# Substitutions in an antibody Fv against a DUF1413 domain protein

The target was a DUF1413 domain-containing protein from a Hyphomicrobiales bacterium.

Target sequence (residues cited without a prefix): MDQNETEKLRKAIAQRPEGQFHLSDLYGEEWDQICIGDKVKLGNAFQKAVASNEFENVEDTGEKHDGGRVYVKGGQD

Starting Fv (heavy chain H: and light chain L:, each numbered sequentially): VH: QVQLQQPGAELVKPGASVKLSCKASGYSIRLYFMNWVKQRPGQGLEWIGNINTDSGSTHYNEKFKNKATLTVDTSSSTAYMQLSSLTSDDSAVYYCANQLARRMYWGQGTLVTVSA VL: DIVMTQAAPSVPVTPGESVSISCRSSKSLVDSNGNIELYWFLQRPGQSPQLLIYRASNRASGVPDRFSGSGSGTAFTLRISRVEAEDVGVYYCLQGEDEEKTFGAGTKLELK

Computed backbone of the complex, before any changes:
């Protein structure tokens, strides 16, 4: 995932409240304009970036519920 | 401190139902999935199911899908498991455990005894 | 569902020795990103289970470095170096790859 995409996602995450989310929530309505092959690539890249701690206060739950992999934006310390 | 509080014991009659509670403190219950695990005396661990405590969505082990029902009341920070049509095979310790990738907290377990 | 097999029901050990505990799955636990959804737990006598290793090789918070996990695909190992008396208990593997999670039957670590 390139630097511009990573920064876009950081901004989207920063605007979210504490709680669970899917990658699609970070894209909003634009998600439906992305082809399935690119959605898969984005999903894999985001999972790797979360595992590499590139997104503060984001955890990968390892669960797939409600149509996708579930992540958590944690609360402030 | 994160804590999951479960009642220590429940004594119930065959054929009845019981609703086991798991009260979360020290974190917002909506953040993490809640898992339920069964352990019969002297036996191993069995995963029953989990619940997304934000959406209410559930997944069950096929063995338990007609036995257990998982719910959550976020206003009281409490997850529940109802066990129906109790038999002696349901006599066990039942644990709740939340899921955090590198941390996982377990309740102390509730001993359910099914006796006439 | 995915069957988890811990072939050894118990393993005797002398304090200070190292021991390995094996777990096998009926299906690969590796996802498309190379993440491995395999977990190790210890249940000491009279206690709740506790997480030792998550995602095959990562130690959970507070777990001593004498515990390590390895393996990929369908074969996994928990290694305990310099076993101490407090390490006595039953060790379980768990797969988290499927919606329906499954535990192995457990391996009891016993002091000789």
């Amino acid at each position: 995932m390139d630097q511009n995409e990573t920064e876009k996602l950081r901004k989207a995450i920063a605007q979210r409240p504490e709680g669970q989310f899917h990658l699609s929530d970070l894209y909003g309505e634009e998600w439906d304009q992305i082809c399935i092959g690119d959605k898969v690539k984005l999903g894999n890249a985001f999972q790797k970036a979360v595992a590499s701690n590139e997104f503060e206060n984001v955890e990968d739950t390892g669960e797939k519920h409600d149509g996708g992999r579930v992540y958590v934006k944690g609360g402030q310390d | 401190q994160v804590q999951l509080q479960q009642p220590g014991a429940e004594l119930v009659k065959p054929g009845a139902s019981v609703k086991l509670s798991c009260k979360a403190s020290g974190y917002s219950i909506r953040l993490y999935f809640m898992n339920w695990v069964k352990q019969r005396p002297g036996q191993g661990l069995e995963w029953i199911g989990n619940i997304n405590t934000d959406s209410g969505s559930t997944h069950y082990n096929e063995k338990f899908k007609n036995k257990a029902t998982l719910t959550v009341d976020t206003s009281s920070s409490t997850a529940y498991m109802q066990l129906s049509s109790l038999t002696s095979d349901d006599s066990a310790v039942y644990y709740c455990a939340n899921q955090l990738a590198r941390r996982m907290y377990w309740g102390q377990g509730t001993l359910v005894t099914v006796s006439a | 569902d995915i069957v988890m097999t811990q072939a050894a029901p118990s393993v005797p050990v002398t304090p200070g020795e190292s021991v390995s505990i094996s777990c096998r799955s009926s299906k690969s636990l590796v996802d498309s990103n190379g993440n491995i959804e395999l977990y190790w737990f210890l249940q000491r006598p009279g206690q709740s289970p506790q997480l030792l290793i998550y995602r095959a090789s990562n130690r959970a918070s507070g777990v001593p470095d004498r515990f390590s996990g390895s393996g990929s695909g369908t074969a996994f190992t928990l290694r305990i170096s310099r076993v101490e008396a407090e390490d006595v208990g039953v060790y379980y593997c768990l797969q988290g790859e499927d919606e329906e999670k499954t535990f192995g039957a457990g391996t009891k670590l016993e002091l000789k």

All structures and binding outcomes here are predictions from modeled complexes, not measurements.

## Round 1: H:Y32A + L:E37Q

In the model, H:Y32A + L:E37Q made the binder less sticky toward the target. H:Y32, in CDR-H1, had hydrogen-bonded to E59 and rested against V72, whereas alanine only grazed Q20. In CDR-L1, the neutral glutamine gave up the salt bridge from L:E37 to R69. Either loss could have been responsible, and the starting design remained the parent.

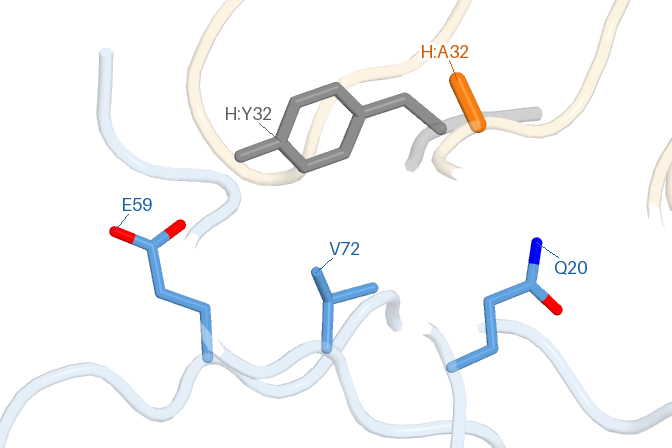
H:Y32A near target Q20, E59 and V72, with the old side chain gray, the new one orange and target residues blue. Dashes in these pictures mark polar contacts in a single prediction; the description keeps to bonds found in a majority of the models.

## Round 2: H:R30Y

With H:R30Y applied, predicted binding stayed about flat. This CDR-H1 position hydrogen-bonded to Q20 through its backbone, and tyrosine did the same. A main-chain contact can survive a very different side chain, which probably explained the tolerance. The substitution was not kept.

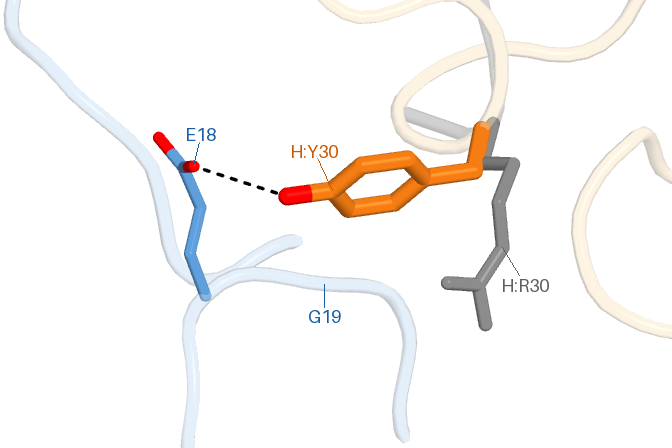
H:R30Y with target E18 and G19.

## Round 3: H:D54Y

H:D54Y was a probable impairment, and a large one. The CDR-H2 aspartate had only brushed Q20, and the variant could not be placed reliably on the target. So light a contact did not explain the result, although a bulky ring may have crowded the site or disturbed the loop.

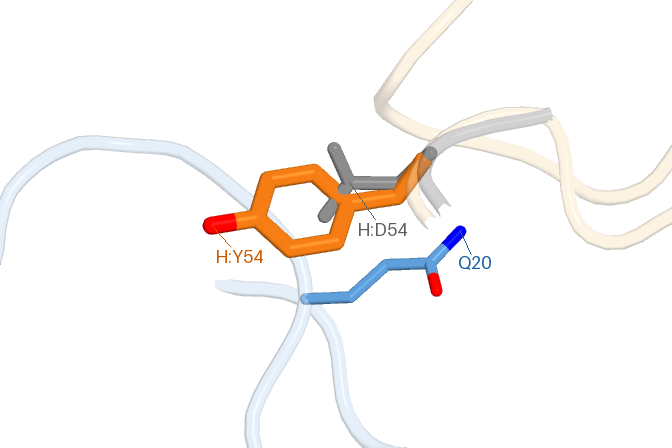
H:D54Y with target Q20.

## Round 4: H:F33D + H:N50V + L:E37L

The H:F33D + H:N50V + L:E37L variant's predicted affinity fell sharply, and no dependable complex emerged. In the parent, H:F33 of CDR-H1 lay against E63, H65 and V70, H:N50 of CDR-H2 hydrogen-bonded to E63 and H65, and L:E37 paired with R69. Valine and leucine could not supply those polar interactions, and aspartate may have been repelled by E63. The effects could not be separated.

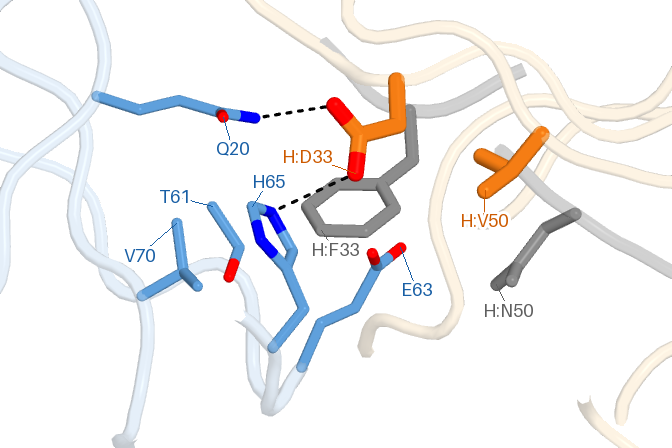
H:F33D + H:N50V with target Q20, T61, E63, H65 and V70.

## Round 5: H:Y32F + H:S57V

H:Y32F + H:S57V left the modeled binder far less sticky, with no trustworthy binding geometry. Each substitution removed a hydroxyl from a hydrogen-bonding residue: H:Y32 had bonded to E59, and H:S57, in CDR-H2, to H65. Those bonds plausibly mattered, but the pair did not show which mattered more.

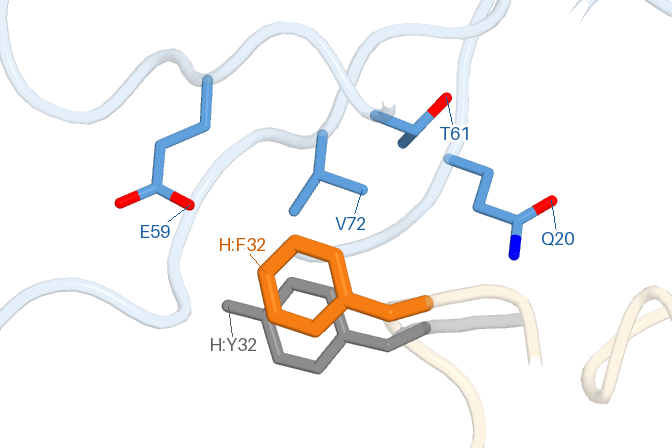
H:Y32F with target Q20, E59, T61 and V72.

## Round 6: L:N35D

When L:N35D was applied, computed binding went down. The CDR-L1 asparagine had made only glancing contact with Q47, and the variant's placement was uncertain, so contacts offered little explanation. Another negative charge in a loop already carrying L:D31 and L:E37 may have been unfavorable.

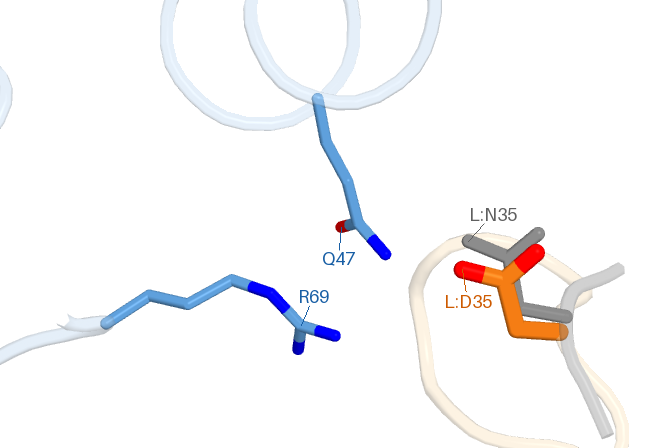
L:N35D, laid onto the parent's pose, with target Q47 and R69.

## Round 7: H:F33G

H:F33G was a probable impairment, and the model settled on no clear arrangement. Glycine removed the entire side chain that had covered E63, H65 and V70, and would also have made the backbone more flexible. This single substitution suggested that the position needed a side chain to fill that space.

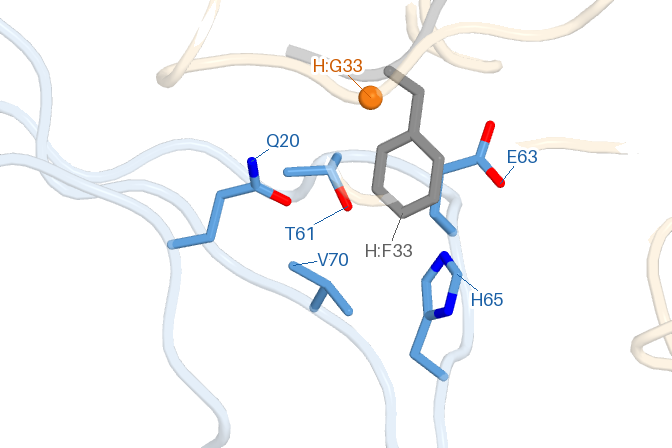
H:F33G with target Q20, T61, E63, H65 and V70.

## Round 8: H:F33N

The H:F33N variant's expected affinity decreased greatly, again without a credible complex. Asparagine offered a small polar amide where the ring had been. Although E63 and H65 can form hydrogen bonds, this position seemed to need nonpolar surface against them and V70.

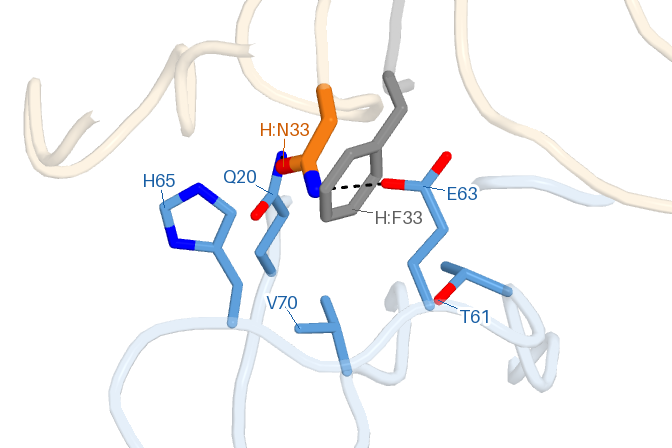
H:F33N with target Q20, T61, E63, H65 and V70.

## Round 9: H:F33I + H:R102K + L:E97V

In the model, H:F33I + H:R102K + L:E97V made the binder stickier. Isoleucine kept the packing against E63 and H65, though not V70, suggesting that a nonaromatic hydrophobe could serve here. H:K102, in CDR-H3, brushed A51 and N53 where arginine had made no lasting contact, and L:V97, in CDR-L3, stayed as unengaged as the glutamate before it.

Nearby, H:Y32 gained a hydrogen bond to the Q76 backbone, H:N52 settled against H65, and H:Q99 against E63. No substitution could be credited alone, and all three entered the new parent.

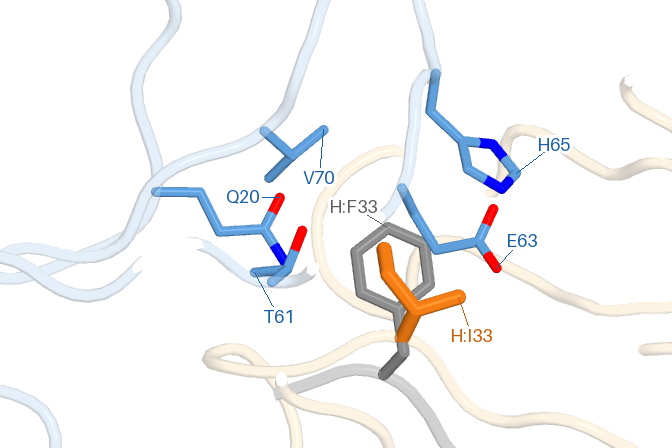
H:F33I with target Q20, T61, E63, H65 and V70.

## Round 10: H:L31W + H:L100Y

With H:L31W + H:L100Y, predicted binding went down. In CDR-H1, tryptophan traded the leucine's V72 packing and backbone bond to Q20 for contacts with E18 and G19. In CDR-H3, tyrosine kept E59, lost T61 and bonded to the Q76 backbone, which H:Y32 stopped doing. The H:N52 bond to D66 and the H:A101 backbone bond to D60 also disappeared. The larger rings appeared to make contacts at their neighbors' expense, and neither was kept.

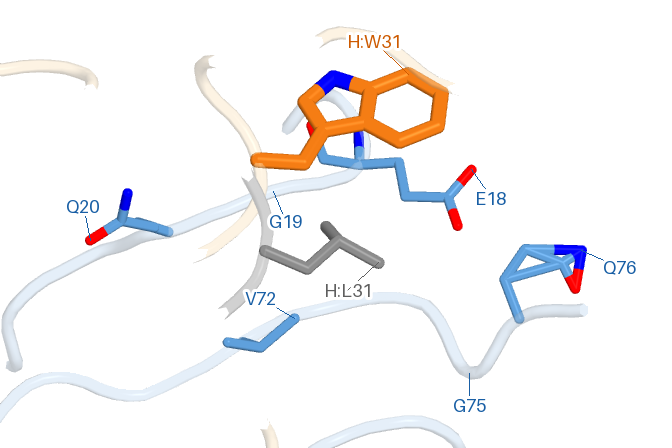
H:L31W with target E18, G19, Q20, V72, G75 and Q76.

## Round 11: L:S32H

L:S32H was a probable impairment. The CDR-L1 serine had no persistent contact with the target, and histidine only skimmed N44 on a target helix. No other contact changed, so the interface did not explain the decline.

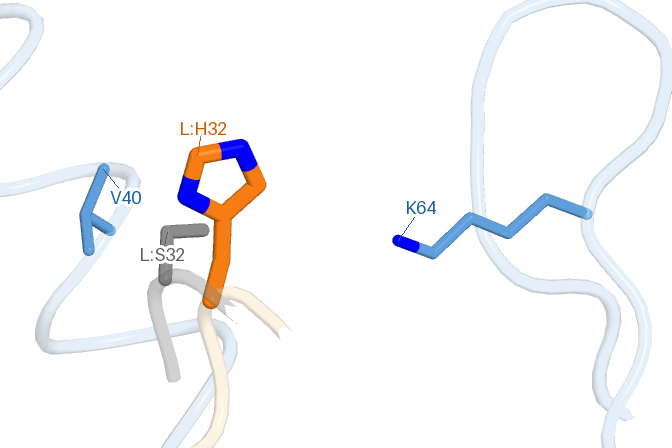
L:S32H with target V40 and K64.

## Round 12: H:S57A

The H:S57A variant's predicted affinity decreased. Serine had nestled against H65 and hydrogen-bonded to it through side chain and backbone, while alanine scarcely reached H65 or D66. The H:L31 bond to Q20 and the contacts of H:N50 and H:Q99 with E63 also went, although L:D31 gained a salt bridge to K64. Consistent with round 5, the hydroxyl appeared to help hold CDR-H2 on H65.

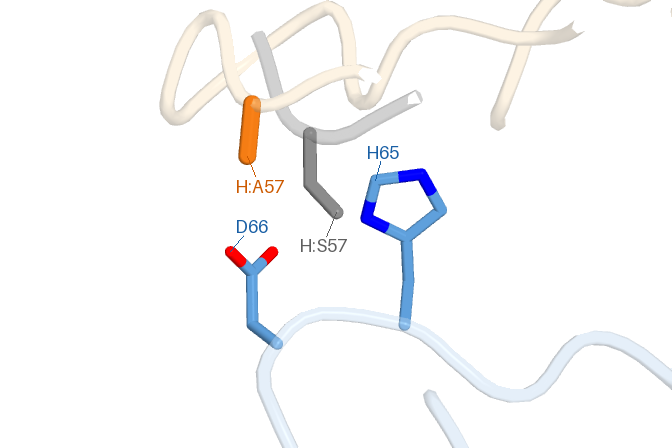
H:S57A with target H65 and D66.

## Round 13: H:Y32F + H:I33E + H:S55H

H:Y32F + H:I33E + H:S55H rendered the modeled binder much less sticky, and its position on the target was unresolved. Phenylalanine lacked the hydroxyl of H:Y32, which had bonded to E59 and the Q76 backbone. Glutamate put a negative charge where H:I33 had met E63, and histidine replaced the small CDR-H2 serine bonded to D66. Any of these could have contributed.

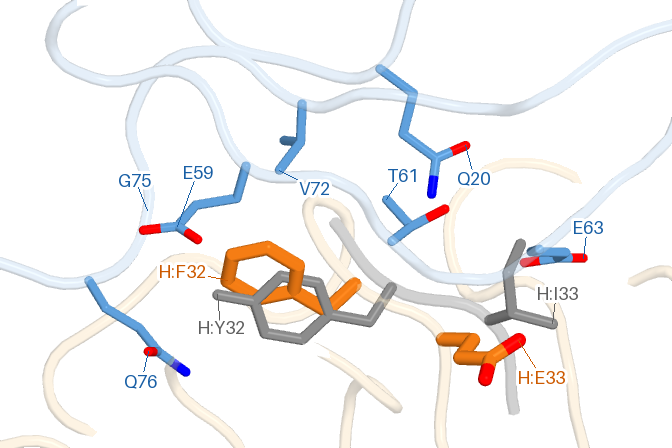
H:Y32F + H:I33E with target Q20, E59, T61, E63, V72, G75 and Q76.

## Round 14: H:T53P

Once H:T53P was applied, computed binding went up. Neither residue at this CDR-H2 position made sustained contact with the target. Elsewhere, H:Y27 came against Q76 and H:Y32 against E59 and T61, while H:N50 and H:Q99 lost contacts with E63 and H:A101 lost its backbone bond to D60. These mixed shifts gave no clear explanation, though proline may have stiffened the loop in a useful shape. The variant became the parent.

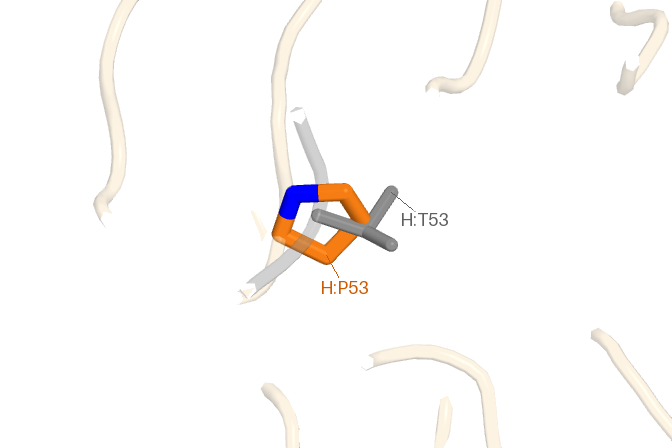
H:T53P, with no target residue close enough to be drawn.

## Round 15: H:I51M

H:I51M was a probable wash. Isoleucine and methionine, both hydrophobic, lay at the margin of H65 in CDR-H2, and the only contact lost was that of H:Y27 with Q76. The side chain seemed to contribute little directly, and the parent kept isoleucine.

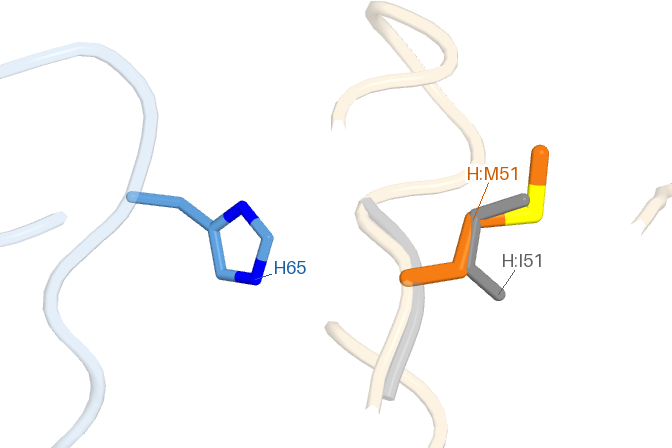
H:I51M with target H65.

## Round 16: H:R103S + L:K101R

The H:R103S + L:K101R variant's expected affinity decreased. In CDR-L3, arginine preserved the lysine's salt bridge to E63. In CDR-H3, serine lost the arginine's faint contact with D77, and farther away H:S57 lost its side-chain bond to H65. Removing a positive charge near D77 may have hurt, but neither substitution was tested alone.

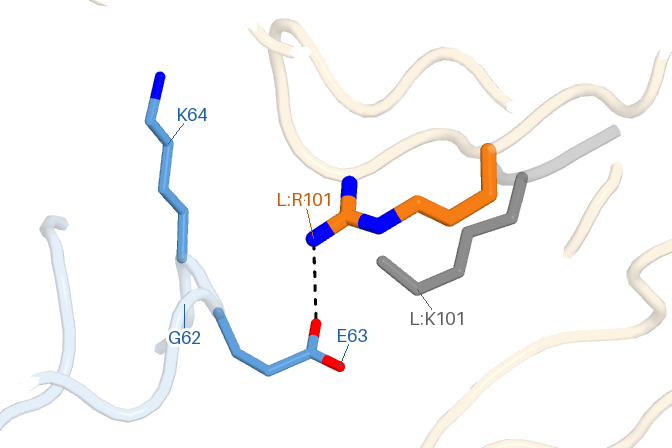
L:K101R with target G62, E63 and K64.

## Round 17: H:L100N

In the model, H:L100N made the binder stickier. The leucine had by now only loose contact with E59, T61 and Q76. Asparagine hydrogen-bonded to E59 and D77 and lay against T61, which H:Y32 released. H:N50 regained its bond to E63, and H:S57 engaged H65 more fully. A compact hydrogen-bond donor probably suited this acidic patch better than a hydrocarbon, and it was carried forward.

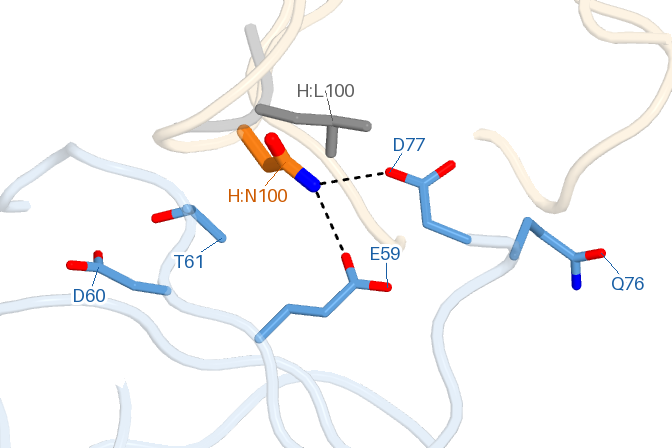
H:L100N with target E59, D60, T61, Q76 and D77.

## Round 18: H:Q99G + H:A101I

With H:Q99G + H:A101I, predicted binding went up. Glycine surrendered the glutamine's hydrogen bonds to E63 and the T61 backbone, but H:N35 now bonded to E63. Isoleucine retained the alanine's backbone pairing with D60 and T61 and extended its packing from D60 to G62. L:D31 gained a salt bridge to K64, H:N100 shifted its packing from T61 to E59, and H:S57 loosened on H65.

Glycine may have made room for CDR-H3 to settle while isoleucine covered more surface, but their shares were unknown. Both were kept.

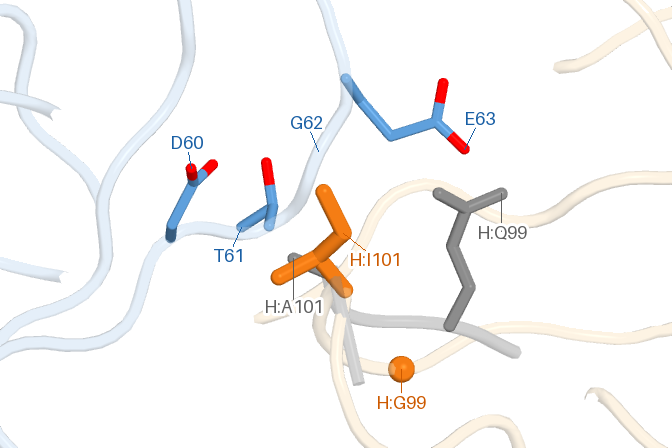
H:Q99G + H:A101I with target D60, T61, G62 and E63.

## The resulting design

The best design carried H:F33I + H:T53P + H:Q99G + H:L100N + H:A101I + H:R102K + L:E97V. It was predicted to bind far better than the starting Fv, with a confidently modeled interface.

Final sequence: VH: QVQLQQPGAELVKPGASVKLSCKASGYSIRLYIMNWVKQRPGQGLEWIGNINPDSGSTHYNEKFKNKATLTVDTSSSTAYMQLSSLTSDDSAVYYCANGNIKRMYWGQGTLVTVSA VL: DIVMTQAAPSVPVTPGESVSISCRSSKSLVDSNGNIELYWFLQRPGQSPQLLIYRASNRASGVPDRFSGSGSGTAFTLRISRVEAEDVGVYYCLQGVDEEKTFGAGTKLELK

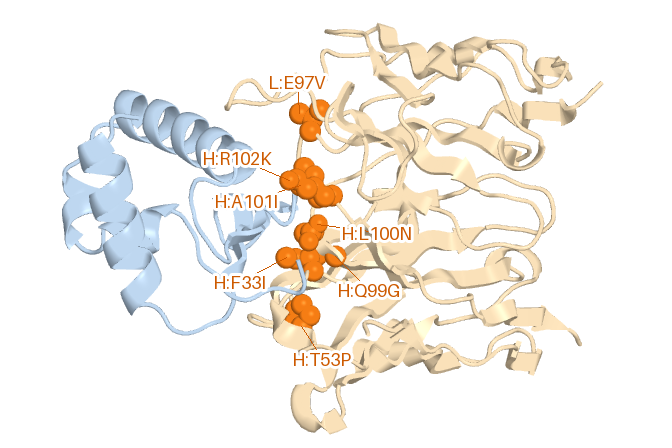
The whole final complex, with the target pale blue, the binder pale orange and side chains that differ from the start as orange spheres.

## What the target wants from a binder

The predictions favored a heavy chain that followed the target from E59 to D66 and covered V70 and V72. At H:33, facing E63, H65 and V70, they favored a substantial hydrophobic side chain, either phenylalanine or isoleucine. Around H65 and D66, the preferred designs kept polar partners at H:N50, H:N52, H:S55, H:S57 and H:H59, with the most direct evidence for H:S57. Proline was favored at H:53, behind these contacts.

Toward E59, Q76 and D77, the models favored hydrogen-bond donors: asparagine at H:100 and, less certainly, tyrosine at H:32, which was never changed alone. Glycine at H:99 with isoleucine at H:101 suited backbone pairing along D60 and T61. Complementary charges completed the final interface: H:R103 with D77, L:K101 with E63, L:R55 with D60, L:E37 with R69, and L:D31 with K64 and R69.

The predictions argued against glycine or asparagine at H:33, alanine at H:57, tyrosine at H:54, histidine at L:32 and aspartate at L:35. Acidic residues at H:33 and large rings at H:31 and H:100 also fared poorly, though only in combinations. H:30 and H:51 each tolerated a replacement without predicted gain, but light contact alone did not make a position safe to change.